Designing an antibody Fv against a Clostridium DUF1659 domain-containing protein

This site on the DUF1659 domain-containing protein from Clostridium posed a problem of mixed chemistry. A helix with exposed alanine and leucine side chains led into a polar, acidic loop, beside strands bearing both charged and nonpolar groups. A binder had to cover the greasy surfaces while replacing the hydrogen bonds that polar groups lose when water is displaced.

Target sequence: MAISSIKTSSSVLLTYKDGVNSKGEAIYKNQRFSKIKVVAKDEDVYSIAGAMANLLMNDVTEITREDKSKLIEA

Starting heavy-chain and light-chain variable domains: VH: QVQLQQPGTELVKPGASVKLSCKASGYTTTSDATHWVKQRPGQGLEWIGHIISLLGYINYNEKFKRMATLTVDKSSSTAYMQLSSLTSEDSAVYYCARKIYSYEEVFYYWGQGTSVTVSS VL: EIQMTQTTSSLSASLGDRVTISCRASQDIGGRLNWYQQKPDGTVKLLIYYARFLKSGVPSRFSGSGSGTDYSLTISNLEQEDIATYFCQQKNSNYWTFGGGTKLEIK

Residues are numbered sequentially along each chain, not by an antibody convention. All structures and effects on binding were computed, and none was tested by experiment.

1. The first candidate combined heavy-chain Glu104Gly and light-chain Arg52Tyr. The glutamate had shared a backbone hydrogen bond with target Thr61, and the arginine had rested against target Val20. Predicted binding improved greatly over the start, and both changes were kept. Glycine only grazed the target and tyrosine still covered Val20, while heavy-chain Lys99 exchanged its salt bridge with target Asp59 for hydrogen bonds to Asn54 and Leu56. A more flexible loop or a broader nonpolar contact may have helped.

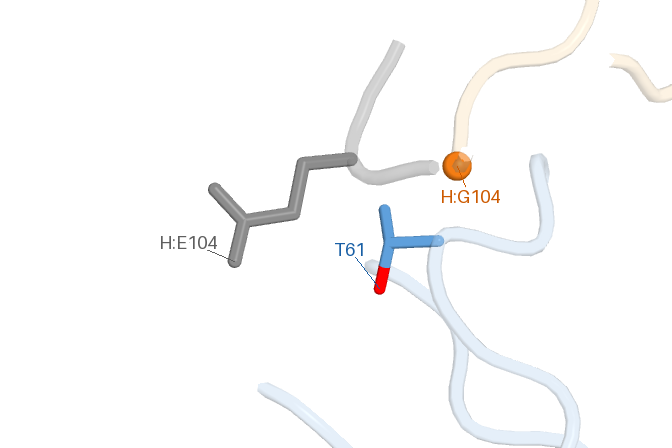
Heavy-chain Glu104Gly beside target Thr61, with the old side chain gray, the new residue orange and the target blue. Each close-up shows one of several predicted models, with close polar atoms joined by dashes; the text counts only contacts that most of the models share.

2. Heavy-chain Ile52Thr and light-chain Tyr52Met replaced an isoleucine touching target Ala51 and Leu55 and a tyrosine touching target Val20. The pair was a probable severe impairment. No reliable binding pose emerged, so the cost of a polar group facing the nonpolar helix was only a conjecture.

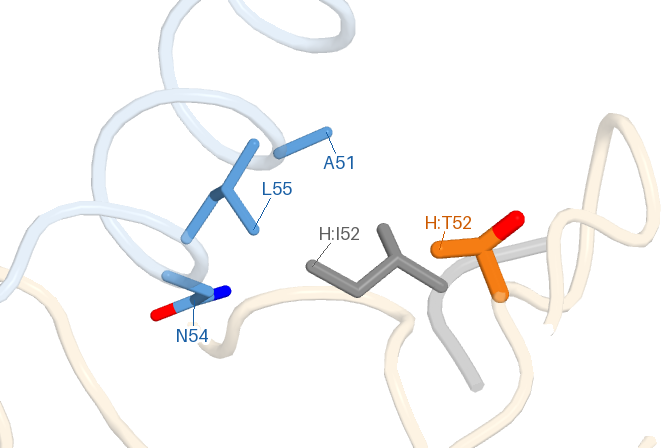
Heavy-chain Ile52Thr, overlaid on the earlier pose, with target Ala51, Asn54 and Leu55.

3. Heavy-chain Leu55Met came with light-chain Tyr50Trp. The leucine had contacted target Ala51 and Leu55, and the tyrosine had hydrogen-bonded to target Asp18 and touched Asn58. The changes were predicted to make binding much weaker. The binder could not be placed with confidence, leaving crowding by tryptophan an unverified explanation.

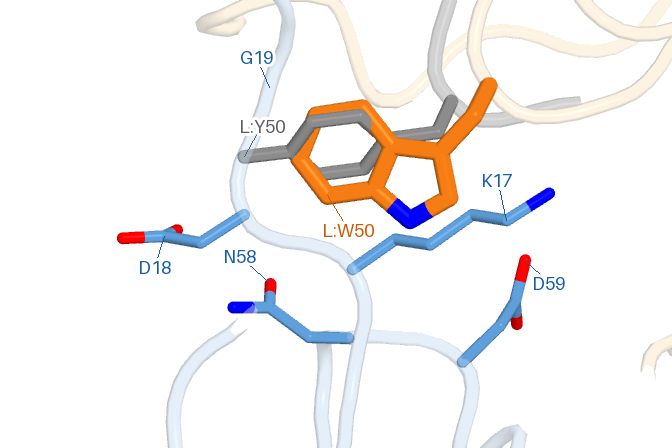
Light-chain Tyr50Trp among target Lys17, Asp18, Gly19, Asn58 and Asp59.

4. Heavy-chain His50Trp and Tyr103Ser altered residues that only brushed target Leu55 and Tyr46, respectively. When they were modeled, the complex was destabilized. Tryptophan settled against target Leu55, serine made no lasting contact, and heavy-chain Lys99 traded its hydrogen bonds for the earlier salt bridge. That trade may have outweighed the added packing.

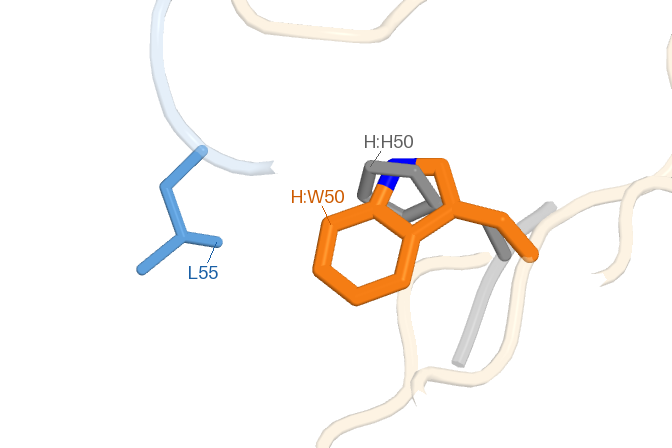
Heavy-chain His50Trp beside target Leu55.

5. Heavy-chain Gly104Leu was paired with light-chain Asn94Ser. The glycine had skimmed target Val60 and Thr61, while the asparagine had no regular partner. Predicted binding weakened relative to the best design so far. Serine stayed unengaged and leucine restored the backbone bond to target Thr61, but heavy-chain Lys99 again reverted to its salt bridge. Glutamate at position 104 had given the same pattern, suggesting that glycine allowed a better loop arrangement.

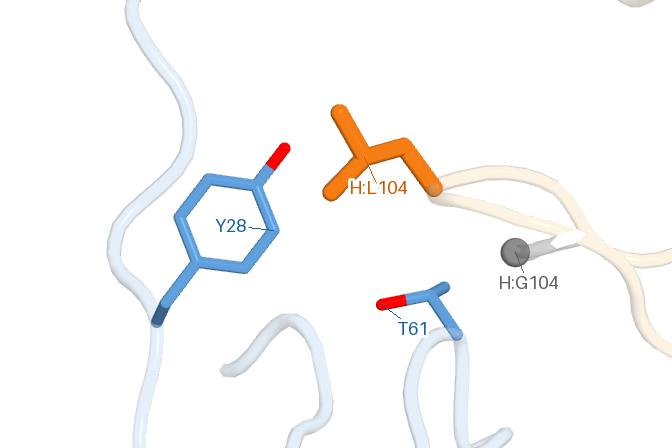
Heavy-chain Gly104Leu near target Tyr28 and Thr61, with the earlier binder overlaid on the new pose.

6. Heavy-chain Glu105Gly and Val106Gln replaced a glutamate barely reaching target Val60 and a valine lying against Asp59 and Val60. Together they were a probable improvement and were carried forward. Glycine made little contact, but glutamine hydrogen-bonded to target Asn54 and the backbone of Ala53 and Val60. Its amide, both donor and acceptor, plausibly satisfied polar groups around the end of the helix.

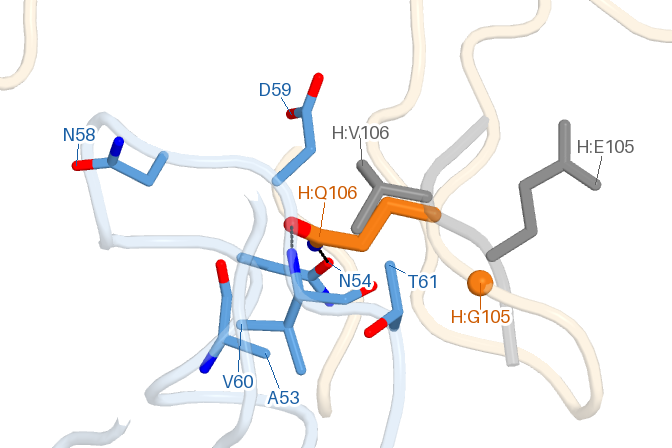
Heavy-chain Val106Gln and Glu105Gly with target Ala53, Asn54, Asp59, Val60 and Thr61.

7. Heavy-chain Tyr103Val and light-chain Tyr50Gly changed two tyrosines. The first had grazed target Tyr46, and the second had touched target Gly19 and hydrogen-bonded to Asp18 and Asn58. The pair was predicted to make binding stronger and was retained. Both new residues made only faint contact, while light-chain Tyr52 now reached target Gly19. Removing one ring perhaps let its neighbor settle, although the contacts did not fully explain the gain.

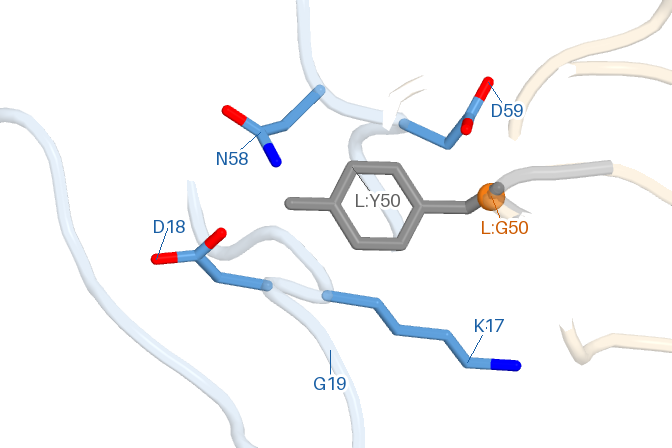
Light-chain Tyr50Gly among target Lys17, Asp18, Gly19, Asn58 and Asp59.

8. Light-chain Tyr52Ser and Phe53Ile replaced rings that together covered target Lys17, Gly19, Val20 and Ala26. When they were modeled, the complex was strongly destabilized. Serine disengaged, isoleucine reached only Lys17, and light-chain Tyr49 lost its hydrogen bond to that lysine. The smaller side chains apparently could not span this strand surface.

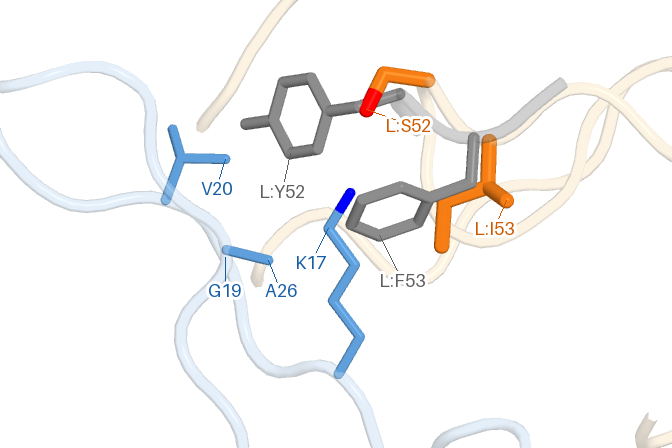
Light-chain Phe53Ile and Tyr52Ser with target Lys17, Gly19, Val20 and Ala26.

9. Heavy-chain Ser31Pro accompanied light-chain Tyr52Phe. The serine had touched target Ala51 and made a backbone hydrogen bond to Asn54, and the tyrosine had covered target Gly19 and Val20. Computed binding weakened relative to the best design so far. Phenylalanine preserved the ring contacts, while proline touched more of the helix but lost the hydrogen bond. Its constrained backbone may have been responsible, though the missing tyrosine hydroxyl could also have mattered.

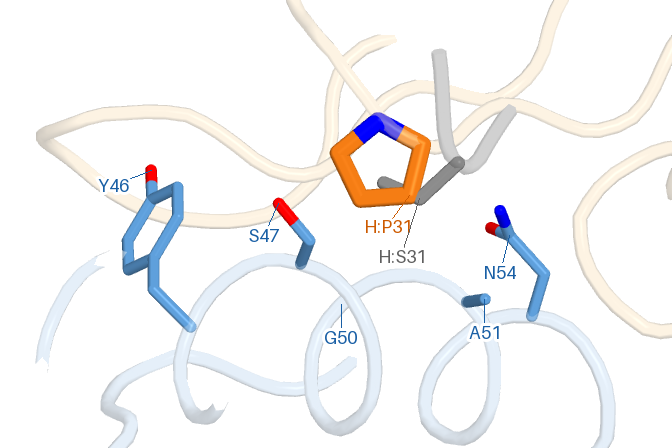
Heavy-chain Ser31Pro with target Ser47, Gly50, Ala51 and Asn54.

10. Heavy-chain Tyr57Trp and Tyr101Phe came next. Tyr57 had leaned on target Leu55, and Tyr101 had lain among target Tyr46, Ala53, Val60, Glu62 and Ile63. The changes were a probable major impairment. Tryptophan kept its partner and phenylalanine kept most of the packing, but position 101 lost its hydrogen bonds to target Asn54 and the Ile63 backbone. The Tyr101 hydroxyl was therefore a likely anchor.

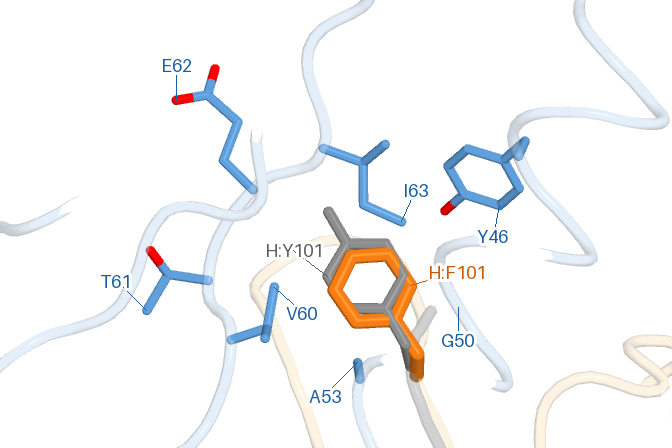
Heavy-chain Tyr101Phe among target Tyr46, Ala53, Val60, Glu62 and Ile63.

11. Heavy-chain Gln106Val and light-chain Tyr52Arg restored two starting residues. The glutamine had bonded to target Ala53, Asn54 and Val60, and the tyrosine had covered target Gly19 and Val20. The reversions were predicted to make binding weaker. Valine hydrogen-bonded only to Val60, through its backbone, and arginine touched only Val20. Both losses fitted the idea that the amide and the ring had been contributing.

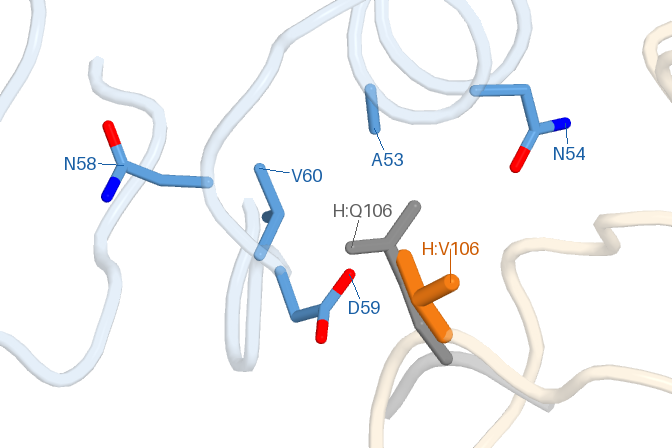
Heavy-chain Gln106Val with target Ala53, Asn54, Asp59 and Val60.

12. Heavy-chain Leu55Ala and light-chain Tyr52Asn changed the leucine against target Ala51 and Met52 and the tyrosine over target Gly19 and Val20. In the model, the complex was greatly destabilized. Alanine made no persistent contact and asparagine scarcely reached Val20, so reduced nonpolar burial at both patches was the likely cause.

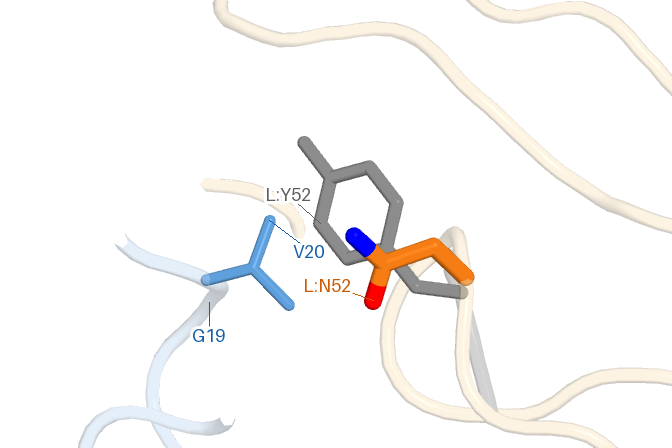
Light-chain Tyr52Asn beside target Gly19 and Val20.

13. Heavy-chain Tyr108Phe was combined with light-chain Phe53Asp. The tyrosine had hydrogen-bonded to target Asp59, and the phenylalanine had contacted target Lys17, Val20 and Ala26. Predicted binding fell far below that of the best design so far. Without its hydroxyl, heavy-chain residue 108 disengaged. The new aspartate formed a salt bridge with Lys17 but left Val20 and Ala26, and the charge pair apparently could not repay these losses.

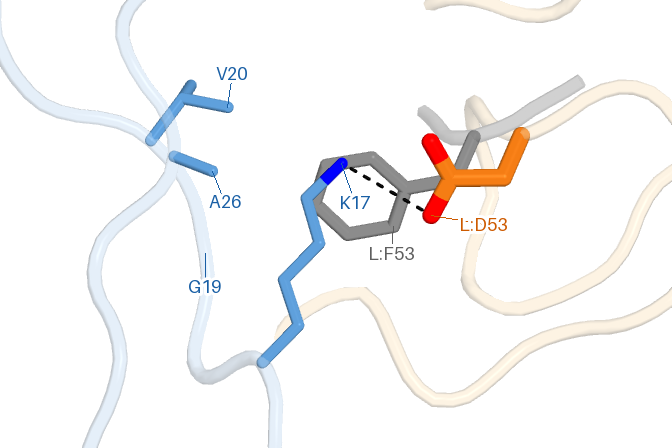
Light-chain Phe53Asp with target Lys17, Gly19, Val20 and Ala26.

14. Heavy-chain His50Lys and Ile52Leu replaced a histidine brushing target Leu55 and an isoleucine seated on target Ala51 and Leu55. They were a probable impairment. Lysine only grazed target Asn54, leucine shifted from Ala51 to Asn54, and heavy-chain Lys99 and Tyr101 lost backbone bonds to that asparagine. Since leucine and isoleucine are isomers, branching may have mattered here.

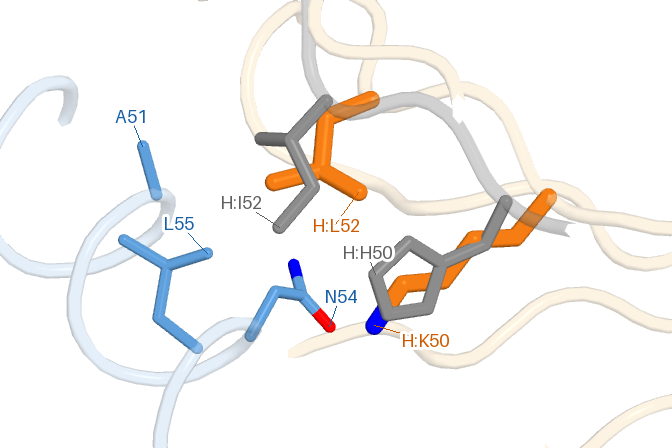
Heavy-chain Ile52Leu and His50Lys with target Ala51, Asn54 and Leu55.

15. Heavy-chain Tyr57Asn and Tyr108Gln put amides in place of rings that had touched target Leu55 and bonded to target Asp59, respectively. The changes were computed to make binding weaker. Asparagine kept only marginal contact and glutamine had no stable partner, probably because neither matched tyrosine's reach.

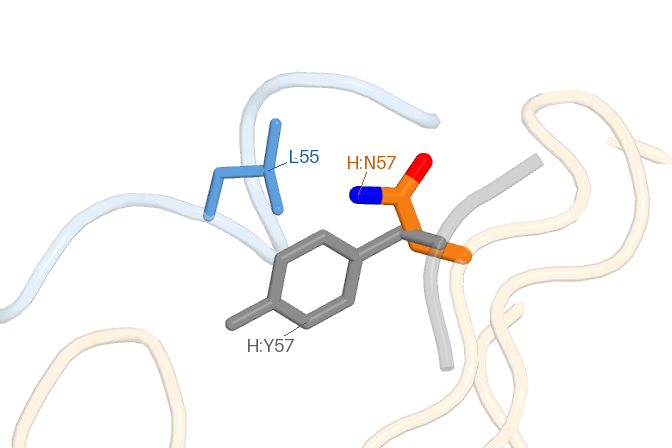
Heavy-chain Tyr57Asn beside target Leu55.

16. Heavy-chain Tyr108Pro and light-chain Phe53Asn altered the partner of target Asp59 and the ring over target Lys17, Val20 and Ala26. When the pair was modeled, the complex was severely destabilized. Proline lost Asp59, and asparagine offered only a hydrogen bond to Lys17. As with aspartate, a polar contact seemed a poor substitute for the ring's coverage.

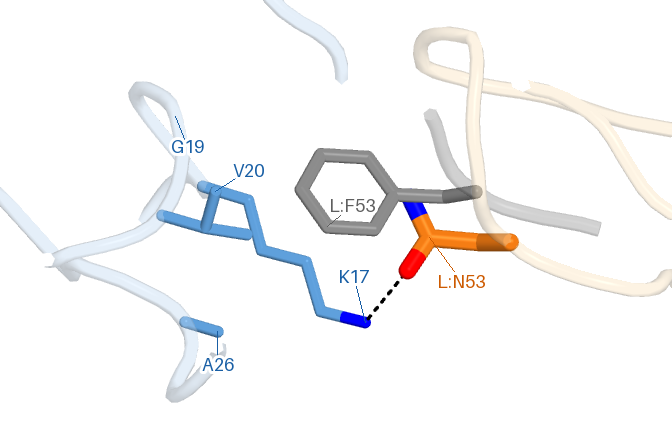
Light-chain Phe53Asn with target Lys17, Gly19, Val20 and Ala26.

17. Heavy-chain Leu55Phe and Gln106Ile changed the leucine on target Ala51 and Met52 and the glutamine bonded to target Ala53, Asn54 and Val60. Predicted binding weakened sharply relative to the best design so far. Phenylalanine kept the leucine's partners, whereas isoleucine lay against target Asp59 and Val60 without hydrogen bonds. Losing the amide probably hurt, and the ring's bulk may have added to the cost.

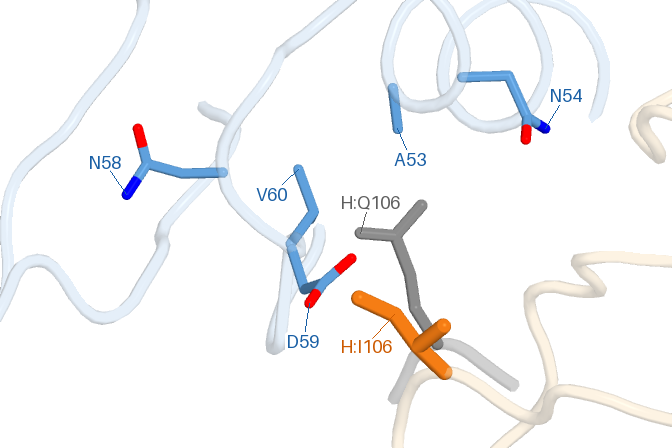
Heavy-chain Gln106Ile with target Ala53, Asn54, Asp59 and Val60.

18. Heavy-chain Ile52Met came with the light-chain framework change Tyr49His. The isoleucine had touched target Ala51 and Leu55, and the tyrosine had bonded to target Lys17 while resting on Asp59. The result was a probable large impairment. Methionine, like leucine earlier, exchanged Ala51 for Asn54, and histidine lost the Lys17 bond and barely met Asp59. Poorer fit and shorter reach may both have contributed.

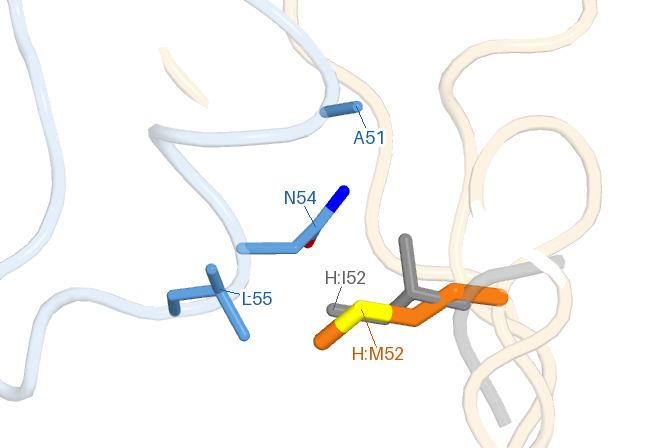
Heavy-chain Ile52Met with target Ala51, Asn54 and Leu55.

The best design overall was candidate 7, predicted to bind far better than the start. It carried heavy-chain Tyr103Val, Glu104Gly, Glu105Gly and Val106Gln, with light-chain Tyr50Gly and Arg52Tyr.

Final sequences: VH: QVQLQQPGTELVKPGASVKLSCKASGYTTTSDATHWVKQRPGQGLEWIGHIISLLGYINYNEKFKRMATLTVDKSSSTAYMQLSSLTSEDSAVYYCARKIYSVGGQFYYWGQGTSVTVSS VL: EIQMTQTTSSLSASLGDRVTISCRASQDIGGRLNWYQQKPDGTVKLLIYGAYFLKSGVPSRFSGSGSGTDYSLTISNLEQEDIATYFCQQKNSNYWTFGGGTKLEIK

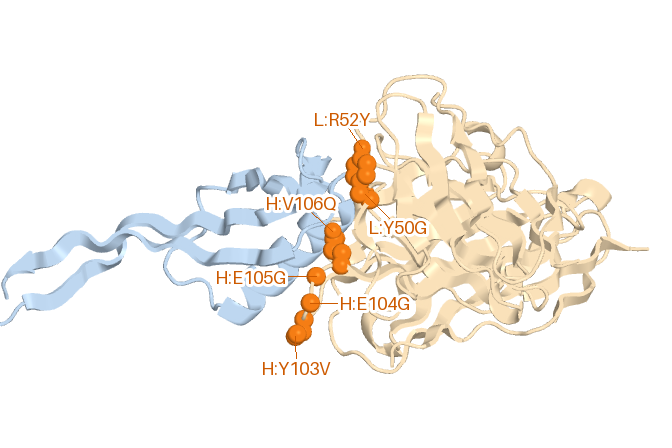
The whole final complex, with the target pale blue, the binder pale orange and side chains that differ from the start as orange spheres.

Because the changes came in pairs, what this target wanted at each position remained an inference. Against the target helix, the predictions favored closely fitting nonpolar surfaces from heavy-chain Ile52, Leu55 and Tyr57, alongside Ser31 and the unvaried Leu54. Around the helix end and the stretch beyond it, they favored side chains able to reach hydrogen-bond partners: heavy-chain Tyr101, Gln106 and Tyr108, supported by Lys99 and by glycines at 104 and 105. Over the target strands, they favored aromatic light-chain Tyr49, Tyr52 and Phe53, with glycine at 50. Light-chain Arg32 and Lys91, never varied, supplied positive charges for target Asp18 and Asp59.

The predictions argued against shrinking those contact rings, reshaping the aliphatic side chains on the helix, or removing the hydroxyls and amide that bonded to the target. They also cautioned against trading broad aromatic coverage for an isolated salt bridge or hydrogen bond.